Side-chain replacements in a helical minibinder against profilin

The binder covers a stretch of β-sheet on profilin, an actin-binding protein. At its centre lie a phenylalanine and a leucine, bordered by serines, basic side chains and a short loop. The 64-residue binder meets this surface with its first and third helices.

Profilin sequence: MSWNTYVENLENTSGVTKAAIYGLDGSPWAASQGWTATPKQIQDIVKAFADPSSLRASGIWLGEDKYFFLSSDSEVMRGKKGQNGVHICKTKSAIIIGYYEDPIQPGQCAKEVENVAEYLKGQNY

Starting binder sequence: MSARELGEERYEEFVREFGKYLTEEQKKYLAEEVVKAMEKVEKEGAPVDEMFNEIDRAMDKVLQ

Here is the predicted structure of the unmutated complex.
Amino acid sequence: MSWNTYVENLENTSGVTKAAIYGLDGSPWAASQGWTATPKQIQDIVKAFADPSSLRASGIWLGEDKYFFLSSDSEVMRGKKGQNGVHICKTKSAIIIGYYEDPIQPGQCAKEVENVAEYLKGQNY
Amino acid sequence: MSARELGEERYEEFVREFGKYLTEEQKKYLAEEVVKAMEKVEKEGAPVDEMFNEIDRAMDKVLQ
């Protein structure tokens, strides 16, 4: 299955409006049309999984959009902008991002993105 | 800046953006959790990182 197929599958769920997958160095593996996040922004997100202090202060930036940093643990990070938001999962080799728009609930997006992350972990990613 | 000032600033920033989506009960819950987290630093010597994690969890809960 190609990386583009993972993004397409996410986009086709009721829980995810756009999606993207990156290597931990910020290299784009796949992204929805119109997704403009930069490698630097992804690198900052990867770093924040170990220490969120910088993103807690600055927000989570993806392209031109700033998401209020809500929470993170070693594998999951959440952000919100108004009623839209992002759910970000980290594996040992990848960052998986799901973006959702109102009226999609955060938990709907979380489930879809976490399912992909768990599958990739099972494939040693 | 003190732990209290940092916690209060985080709370105020959150309420400024998201307060209009919260019920009065959710605002009360969040305020109480923020005070408890700040008091753990001031009264019990808890790490400031733990204060932020507790505040962030409460914020996440009221927006779910």

All structures and changes in binding described here are computed, not measured. Each candidate is built on and compared with the running best, initially the starting design. Replacements are always in the binder.

1. Phe14Leu + Asn53Tyr + Met59Tyr changes two residues resting on profilin's Phe68, with Phe14 also reaching its Leu70, while Asn53 grazes its Arg56. Predicted affinity is far lower. The model finds no reliable placement, perhaps because shrinking one central side chain and enlarging another spoils their fit.

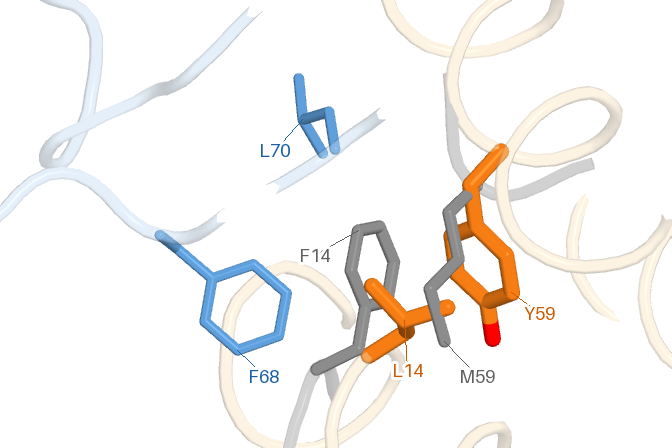
Phe14Leu + Met59Tyr near target Phe68 and Leu70, with old side chains gray, new ones orange and target residues blue. Throughout, dashed lines are the polar contacts of just the one model drawn; some don't hold up in repeat predictions, and the text doesn't count them.

2. In Phe18Lys + Tyr21Thr + Met59Leu, the outgoing Phe18 touches target Phe68, Lys80 and Gly82, Tyr21 covers target Gly82 and Gln83, and Met59 meets target Phe68. The candidate is much less likely to bind, by the model, and its position is uncertain. Losing two rings and placing a positive charge near target Lys80 could both contribute.

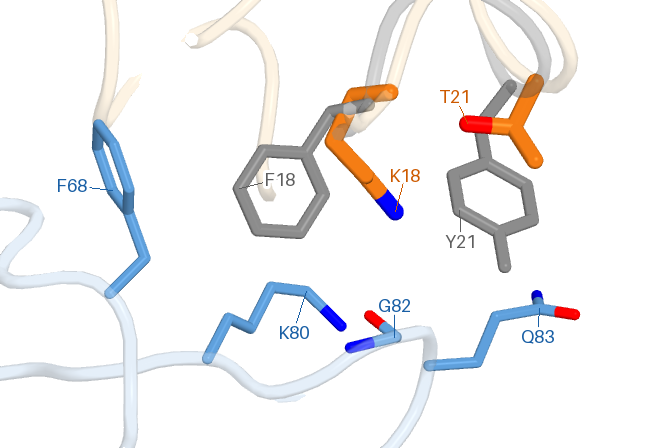
Phe18Lys + Tyr21Thr, overlaid on the earlier pose, near target Phe68, Lys80, Gly82 and Gln83.

3. Asn53Gln + Leu63Ala lengthens an amide that brushes target Arg56 and trims a leucine lying against target Leu70 and Lys80. The pair outperforms in silico and becomes the running best. Gln53 has no lasting contact, Ala63 keeps only target Leu70, and binder Arg10 gains a hydrogen bond to that leucine's backbone. The benefit may therefore be indirect.

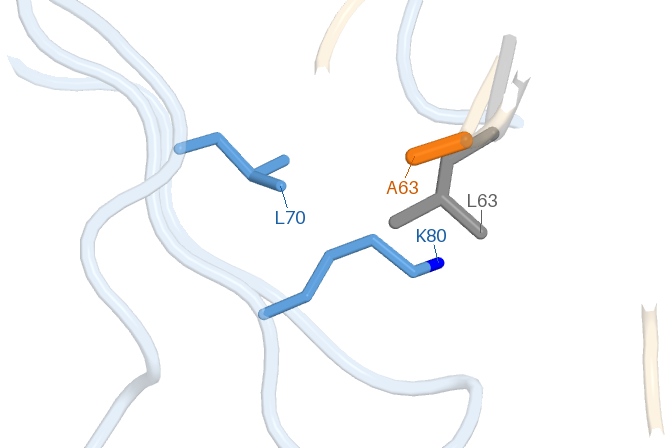
Leu63Ala beside target Leu70 and Lys80.

4. Phe52Asn + Asp56Asn + Met59Gln puts three amides on helix 3. Beforehand, Phe52 leans on target Arg56, Asp56 forms a salt bridge with it, and Met59 contacts target Phe68. The set is expected to reduce affinity sharply. No dependable complex emerges, plausibly because amides supply neither a negative charge nor much nonpolar surface.

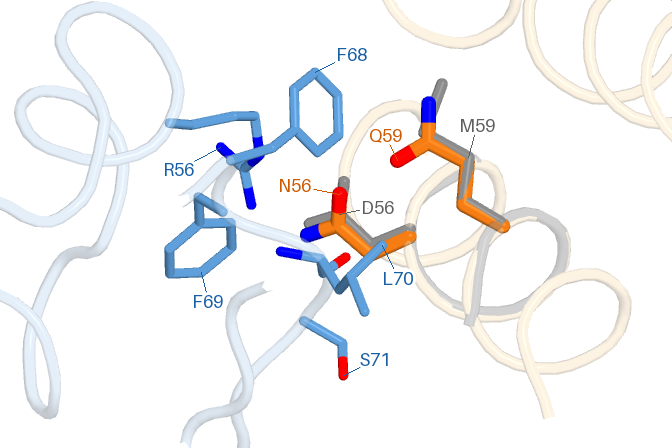
Asp56Asn + Met59Gln, overlaid on the earlier pose, near target Arg56, Phe68 and Ser71.

5. Glu12Arg + Asp60Lys reverses two charges. Glu12 has no stable partner on profilin, whereas Asp60 hydrogen-bonds to its Ser71 and pairs with its Arg78. The candidate underperforms badly in silico, with no clear binding mode. Repulsion between the new lysine and target Arg78 is a possible cause.

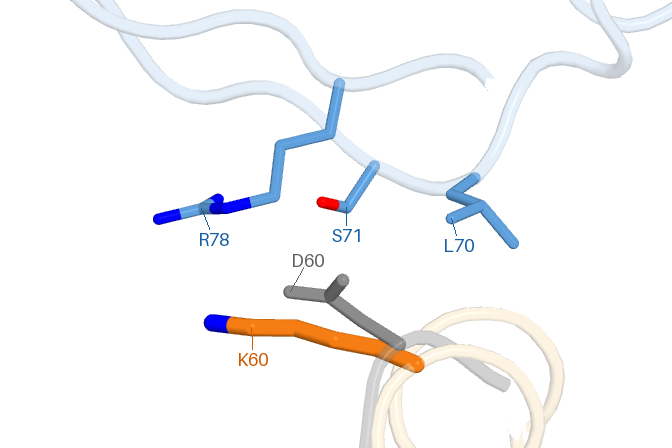
Asp60Lys beside target Leu70, Ser71 and Arg78.

6. Arg10Met + Phe18Asp replaces two neighbours of target Phe68. Arg10 also lies against target Arg56 and hydrogen-bonds to the backbone of target Phe69 and Leu70. Predicted affinity falls steeply, and the placement is unresolved. Methionine's side chain cannot donate those bonds, and aspartate probably substitutes poorly for a hydrophobic ring.

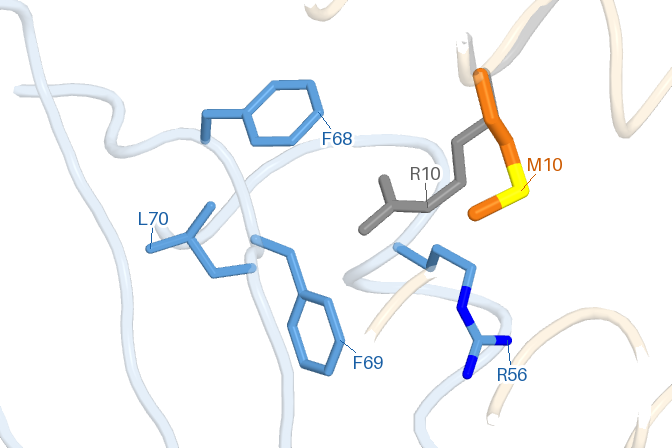
Arg10Met, overlaid on the earlier pose, near target Arg56, Phe68, Phe69 and Leu70.

7. Phe18Val + Ala63Ser alters the ring spanning target Phe68, Lys80 and Gly82, and the methyl group on target Leu70. By the model, binding is far less likely. Val18 reaches only the glycine, Ser63 retains the leucine contact, and binder Asp60 loses its hydrogen bond to target Ser71. Valine seems too short to fill the space.

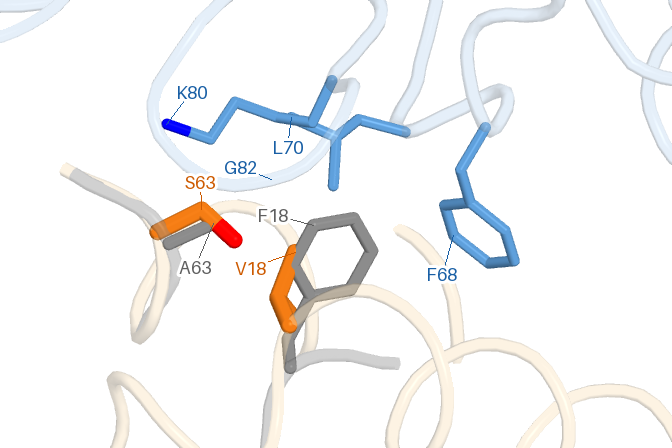
Phe18Val + Ala63Ser with target Phe68, Leu70, Lys80 and Gly82.

8. Arg10Met + Asp56Trp exchanges the arginine bonded to profilin's backbone and the aspartate paired with its Arg56. A large reduction in affinity is expected. The model cannot place the binder securely, possibly because two polar anchors disappear while a bulky ring needs room.

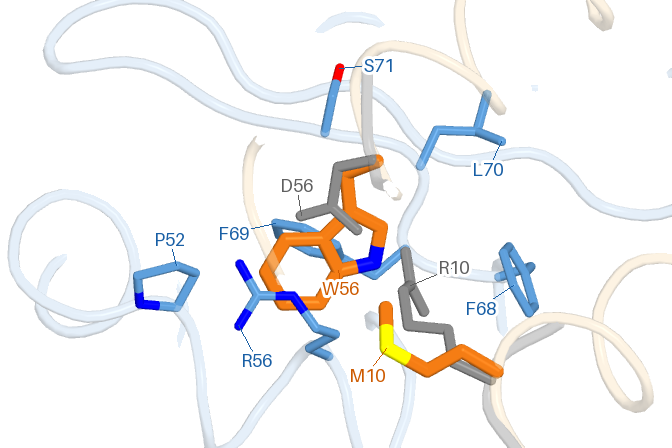
Arg10Met + Asp56Trp, overlaid on the earlier pose, near target Arg56, Phe69, Leu70 and Ser71.

9. Arg10Lys + Phe14Tyr revisits that arginine and the ring across target Phe68 and Leu70. Predicted affinity is much lower. Both still touch target Phe68, but Lys10 bonds to profilin's backbone at Arg56 instead of Phe69 and Leu70, and Tyr14 loses the leucine contact. Arginine's branched hydrogen-bond donor and phenylalanine's nonpolar tip may be hard to imitate.

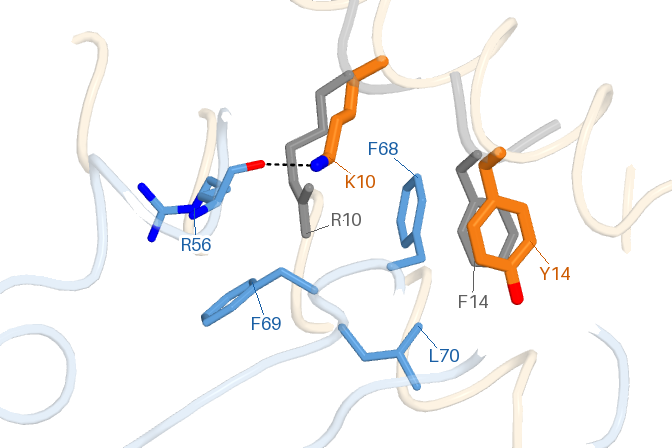
Arg10Lys + Phe14Tyr with target Arg56, Phe68, Phe69 and Leu70.

10. Phe14Leu + Glu17Ser shortens the residue over target Phe68 and Leu70, along with a glutamate hydrogen-bonded to the backbone of target Gly82. In silico, the pair underperforms by a wide margin and yields no trustworthy complex. Leucine may cover the hydrophobic centre too sparsely, although its effect is not isolated.

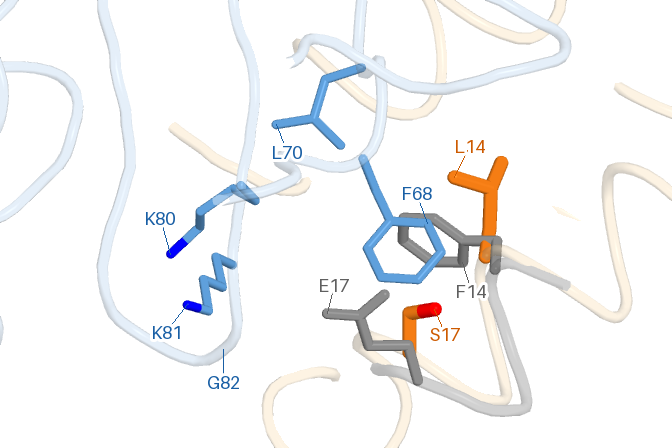
Phe14Leu + Glu17Ser near target Phe68, Leu70 and Gly82.

11. Gln53Lys + Asp56Glu changes a glutamine without a regular partner and lengthens the acid contacting target Arg56 and Ser71. Predicted affinity is higher, making this the running best. Glu56 keeps the salt bridge and lies along target Phe69, Leu70 and Ser71, while Lys53 bonds to the backbone of target Ser72. Binder Asp49 now also pairs with target Arg56. These gains apparently outweigh the lysine's proximity to that positive charge and some contacts lost by binder Arg10 and Glu13.

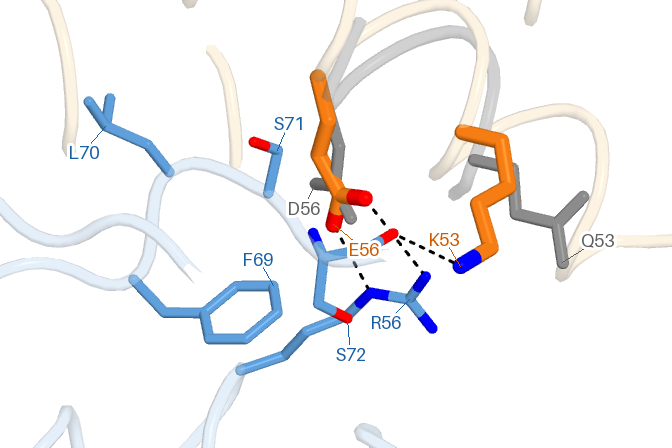
Gln53Lys + Asp56Glu with target Arg56, Phe69, Leu70, Ser71 and Ser72.

12. In Glu17His + Tyr21Arg, the glutamate being replaced only skims profilin, while the tyrosine covers its Gly82 and Gln83. The pair is expected to reduce affinity greatly. His17 meets target Phe68 and Arg21 bonds to the glycine's backbone, but binder Arg10, Phe18 and Ala63 each lose a packing contact, suggesting a poorer overall fit.

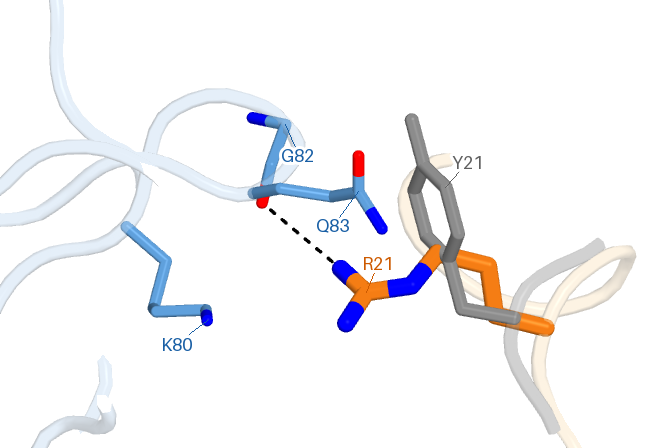
Tyr21Arg beside target Lys80, Gly82 and Gln83.

13. Met59Trp + Asp60Gln enlarges the residue on target Phe68 and Leu70 and neutralizes the partner of target Ser71 and Arg78. The model rates binding as far less likely and settles on no arrangement. A rigid indole may crowd a site that accommodates flexible methionine.

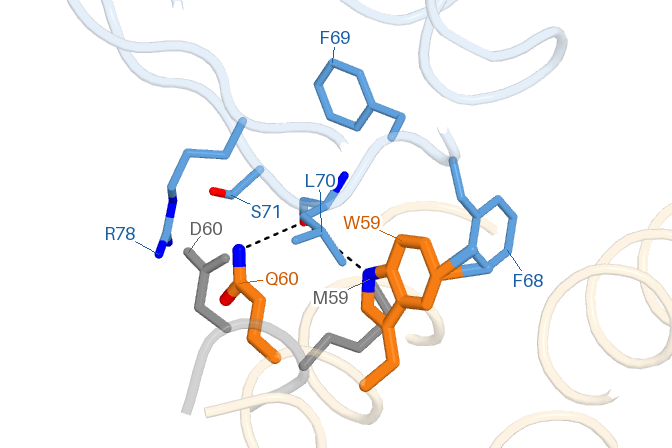
Met59Trp + Asp60Gln near target Phe68, Leu70, Ser71 and Arg78.

14. Glu56Met + Gln64Leu replaces the acid bridging to target Arg56 and a terminal residue in faint contact with target Gln105 and Pro106. The candidate underperforms heavily in silico. Its placement is doubtful, which suggests that a side chain of similar length cannot stand in for the charged one.

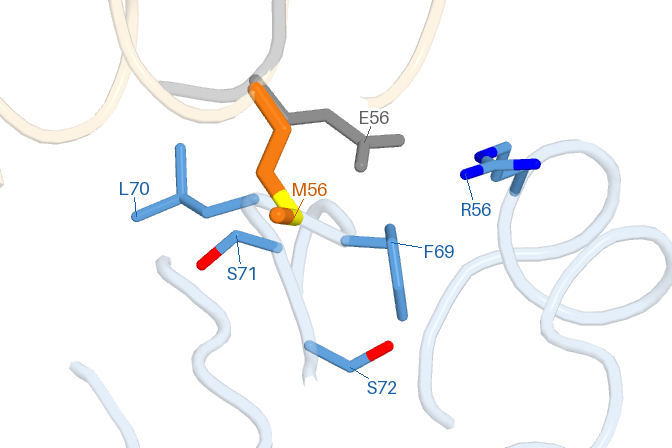
Glu56Met, overlaid on the earlier pose, near target Arg56, Phe69, Leu70 and Ser71.

15. Tyr21Arg + Asp60Ser changes the ring over target Gly82 and Gln83 and the acid bonded to target Ser71 and Arg78. Predicted affinity drops markedly. Arg21 hydrogen-bonds to the glutamine but leaves the glycine, and Ser60 touches only target Leu70. The new contacts presumably fail to repay the lost aromatic cover and salt bridge.

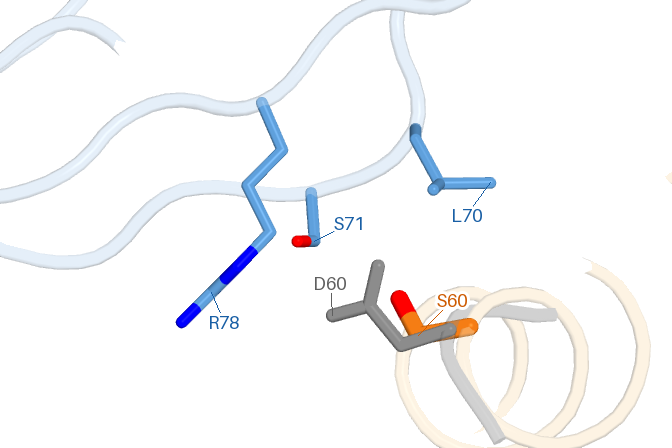
Asp60Ser beside target Leu70, Ser71 and Arg78.

16. Phe18Tyr + Glu56Asp adds a hydroxyl to the ring on target Phe68, Lys80 and Gly82 and shortens the acid paired with target Arg56. Binding is much less likely, by the model. Tyr18 hydrogen-bonds to the lysine but leaves the phenylalanine. Asp56 keeps its salt bridge, yet binder Asp49 loses its own and binder Lys53 releases target Ser72. Either replacement could be responsible.

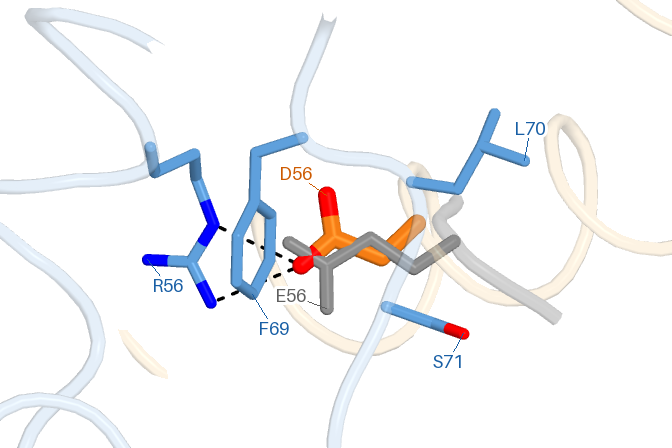
Glu56Asp with target Arg56, Phe69, Leu70 and Ser71.

17. Arg10Lys + Phe52Leu + Glu56Asp shrinks three side chains around target Arg56, including the arginine bonded to the backbone of target Phe69. Expected affinity is far lower, with no convincing docked structure. Each replacement preserves its chemical class, so reach and shape probably matter here.

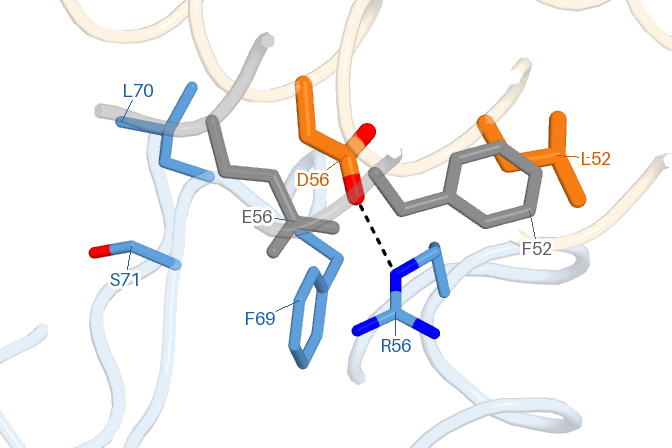
Phe52Leu + Glu56Asp near target Arg56, Phe69, Leu70 and Ser71.

18. Glu17Trp + Asp60Val + Ala63Leu replaces a glutamate at the fringe of the interface, the acid bonded to target Ser71 and Arg78, and an alanine on target Leu70 and Lys80. The set is expected to enhance affinity and becomes the running best. Trp17 spreads over target Lys66, Tyr67, Phe68 and Lys81, Val60 rests against target Arg78, and the restored Leu63 keeps alanine's partners. Added nonpolar contact plausibly compensates for the lost salt bridge, though no single replacement can be credited.

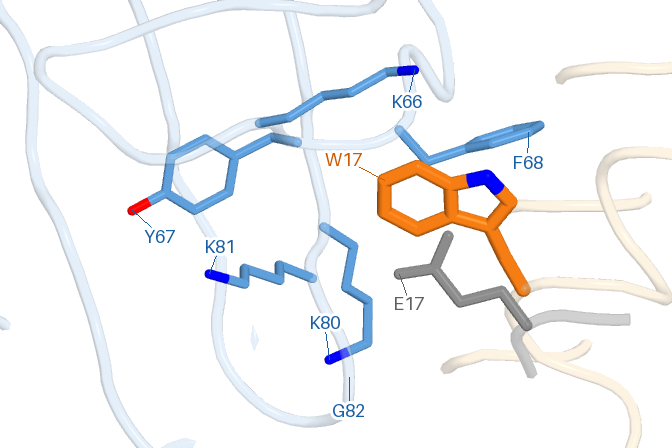
Glu17Trp with target Lys66, Tyr67, Phe68 and Lys81.

Candidate 18 is the best design overall, with far higher predicted affinity than the start. It carries Glu17Trp + Asn53Lys + Asp56Glu + Asp60Val, position 63 having returned to leucine.

Final binder sequence: MSARELGEERYEEFVRWFGKYLTEEQKKYLAEEVVKAMEKVEKEGAPVDEMFKEIERAMVKVLQ

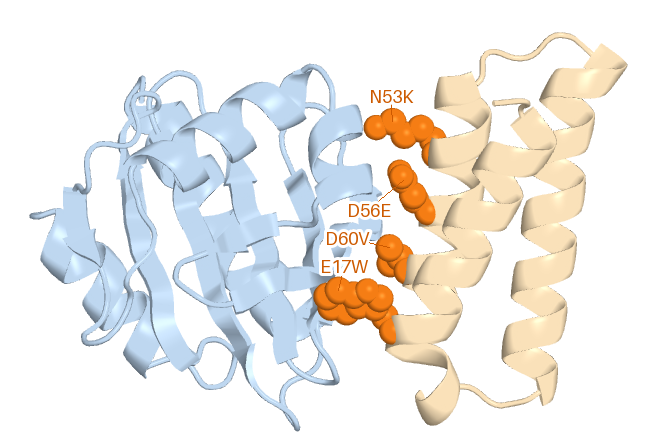
The final complex, with profilin pale blue, the binder pale orange and side chains that differ from the start as orange spheres.

Because every candidate combines replacements, preferences at single positions remain inferences. The predictions favor a hydrophobic cover for profilin's Phe68 and Leu70, formed by binder Phe14, Phe18 and Met59 and extended by Trp17, with Tyr21 over the adjoining loop. Around target Arg56, they favor the binder's acidic Glu56 and Asp49 beside its aromatic Phe52. Binder Arg10 and Lys53 add long hydrogen-bond donors that reach profilin's backbone. There is more latitude at binder position 63, which accepts alanine or leucine, and at 60, which accepts aspartate or, alongside added packing, valine.

The predictions disfavor candidates with smaller or more polar residues at binder positions 14, 18 and 52, bulky rings at 59, or an uncharged residue at 56. They likewise argue against replacing binder Arg10 or Tyr21, and against setting a positive charge at position 60, opposite profilin's Arg78.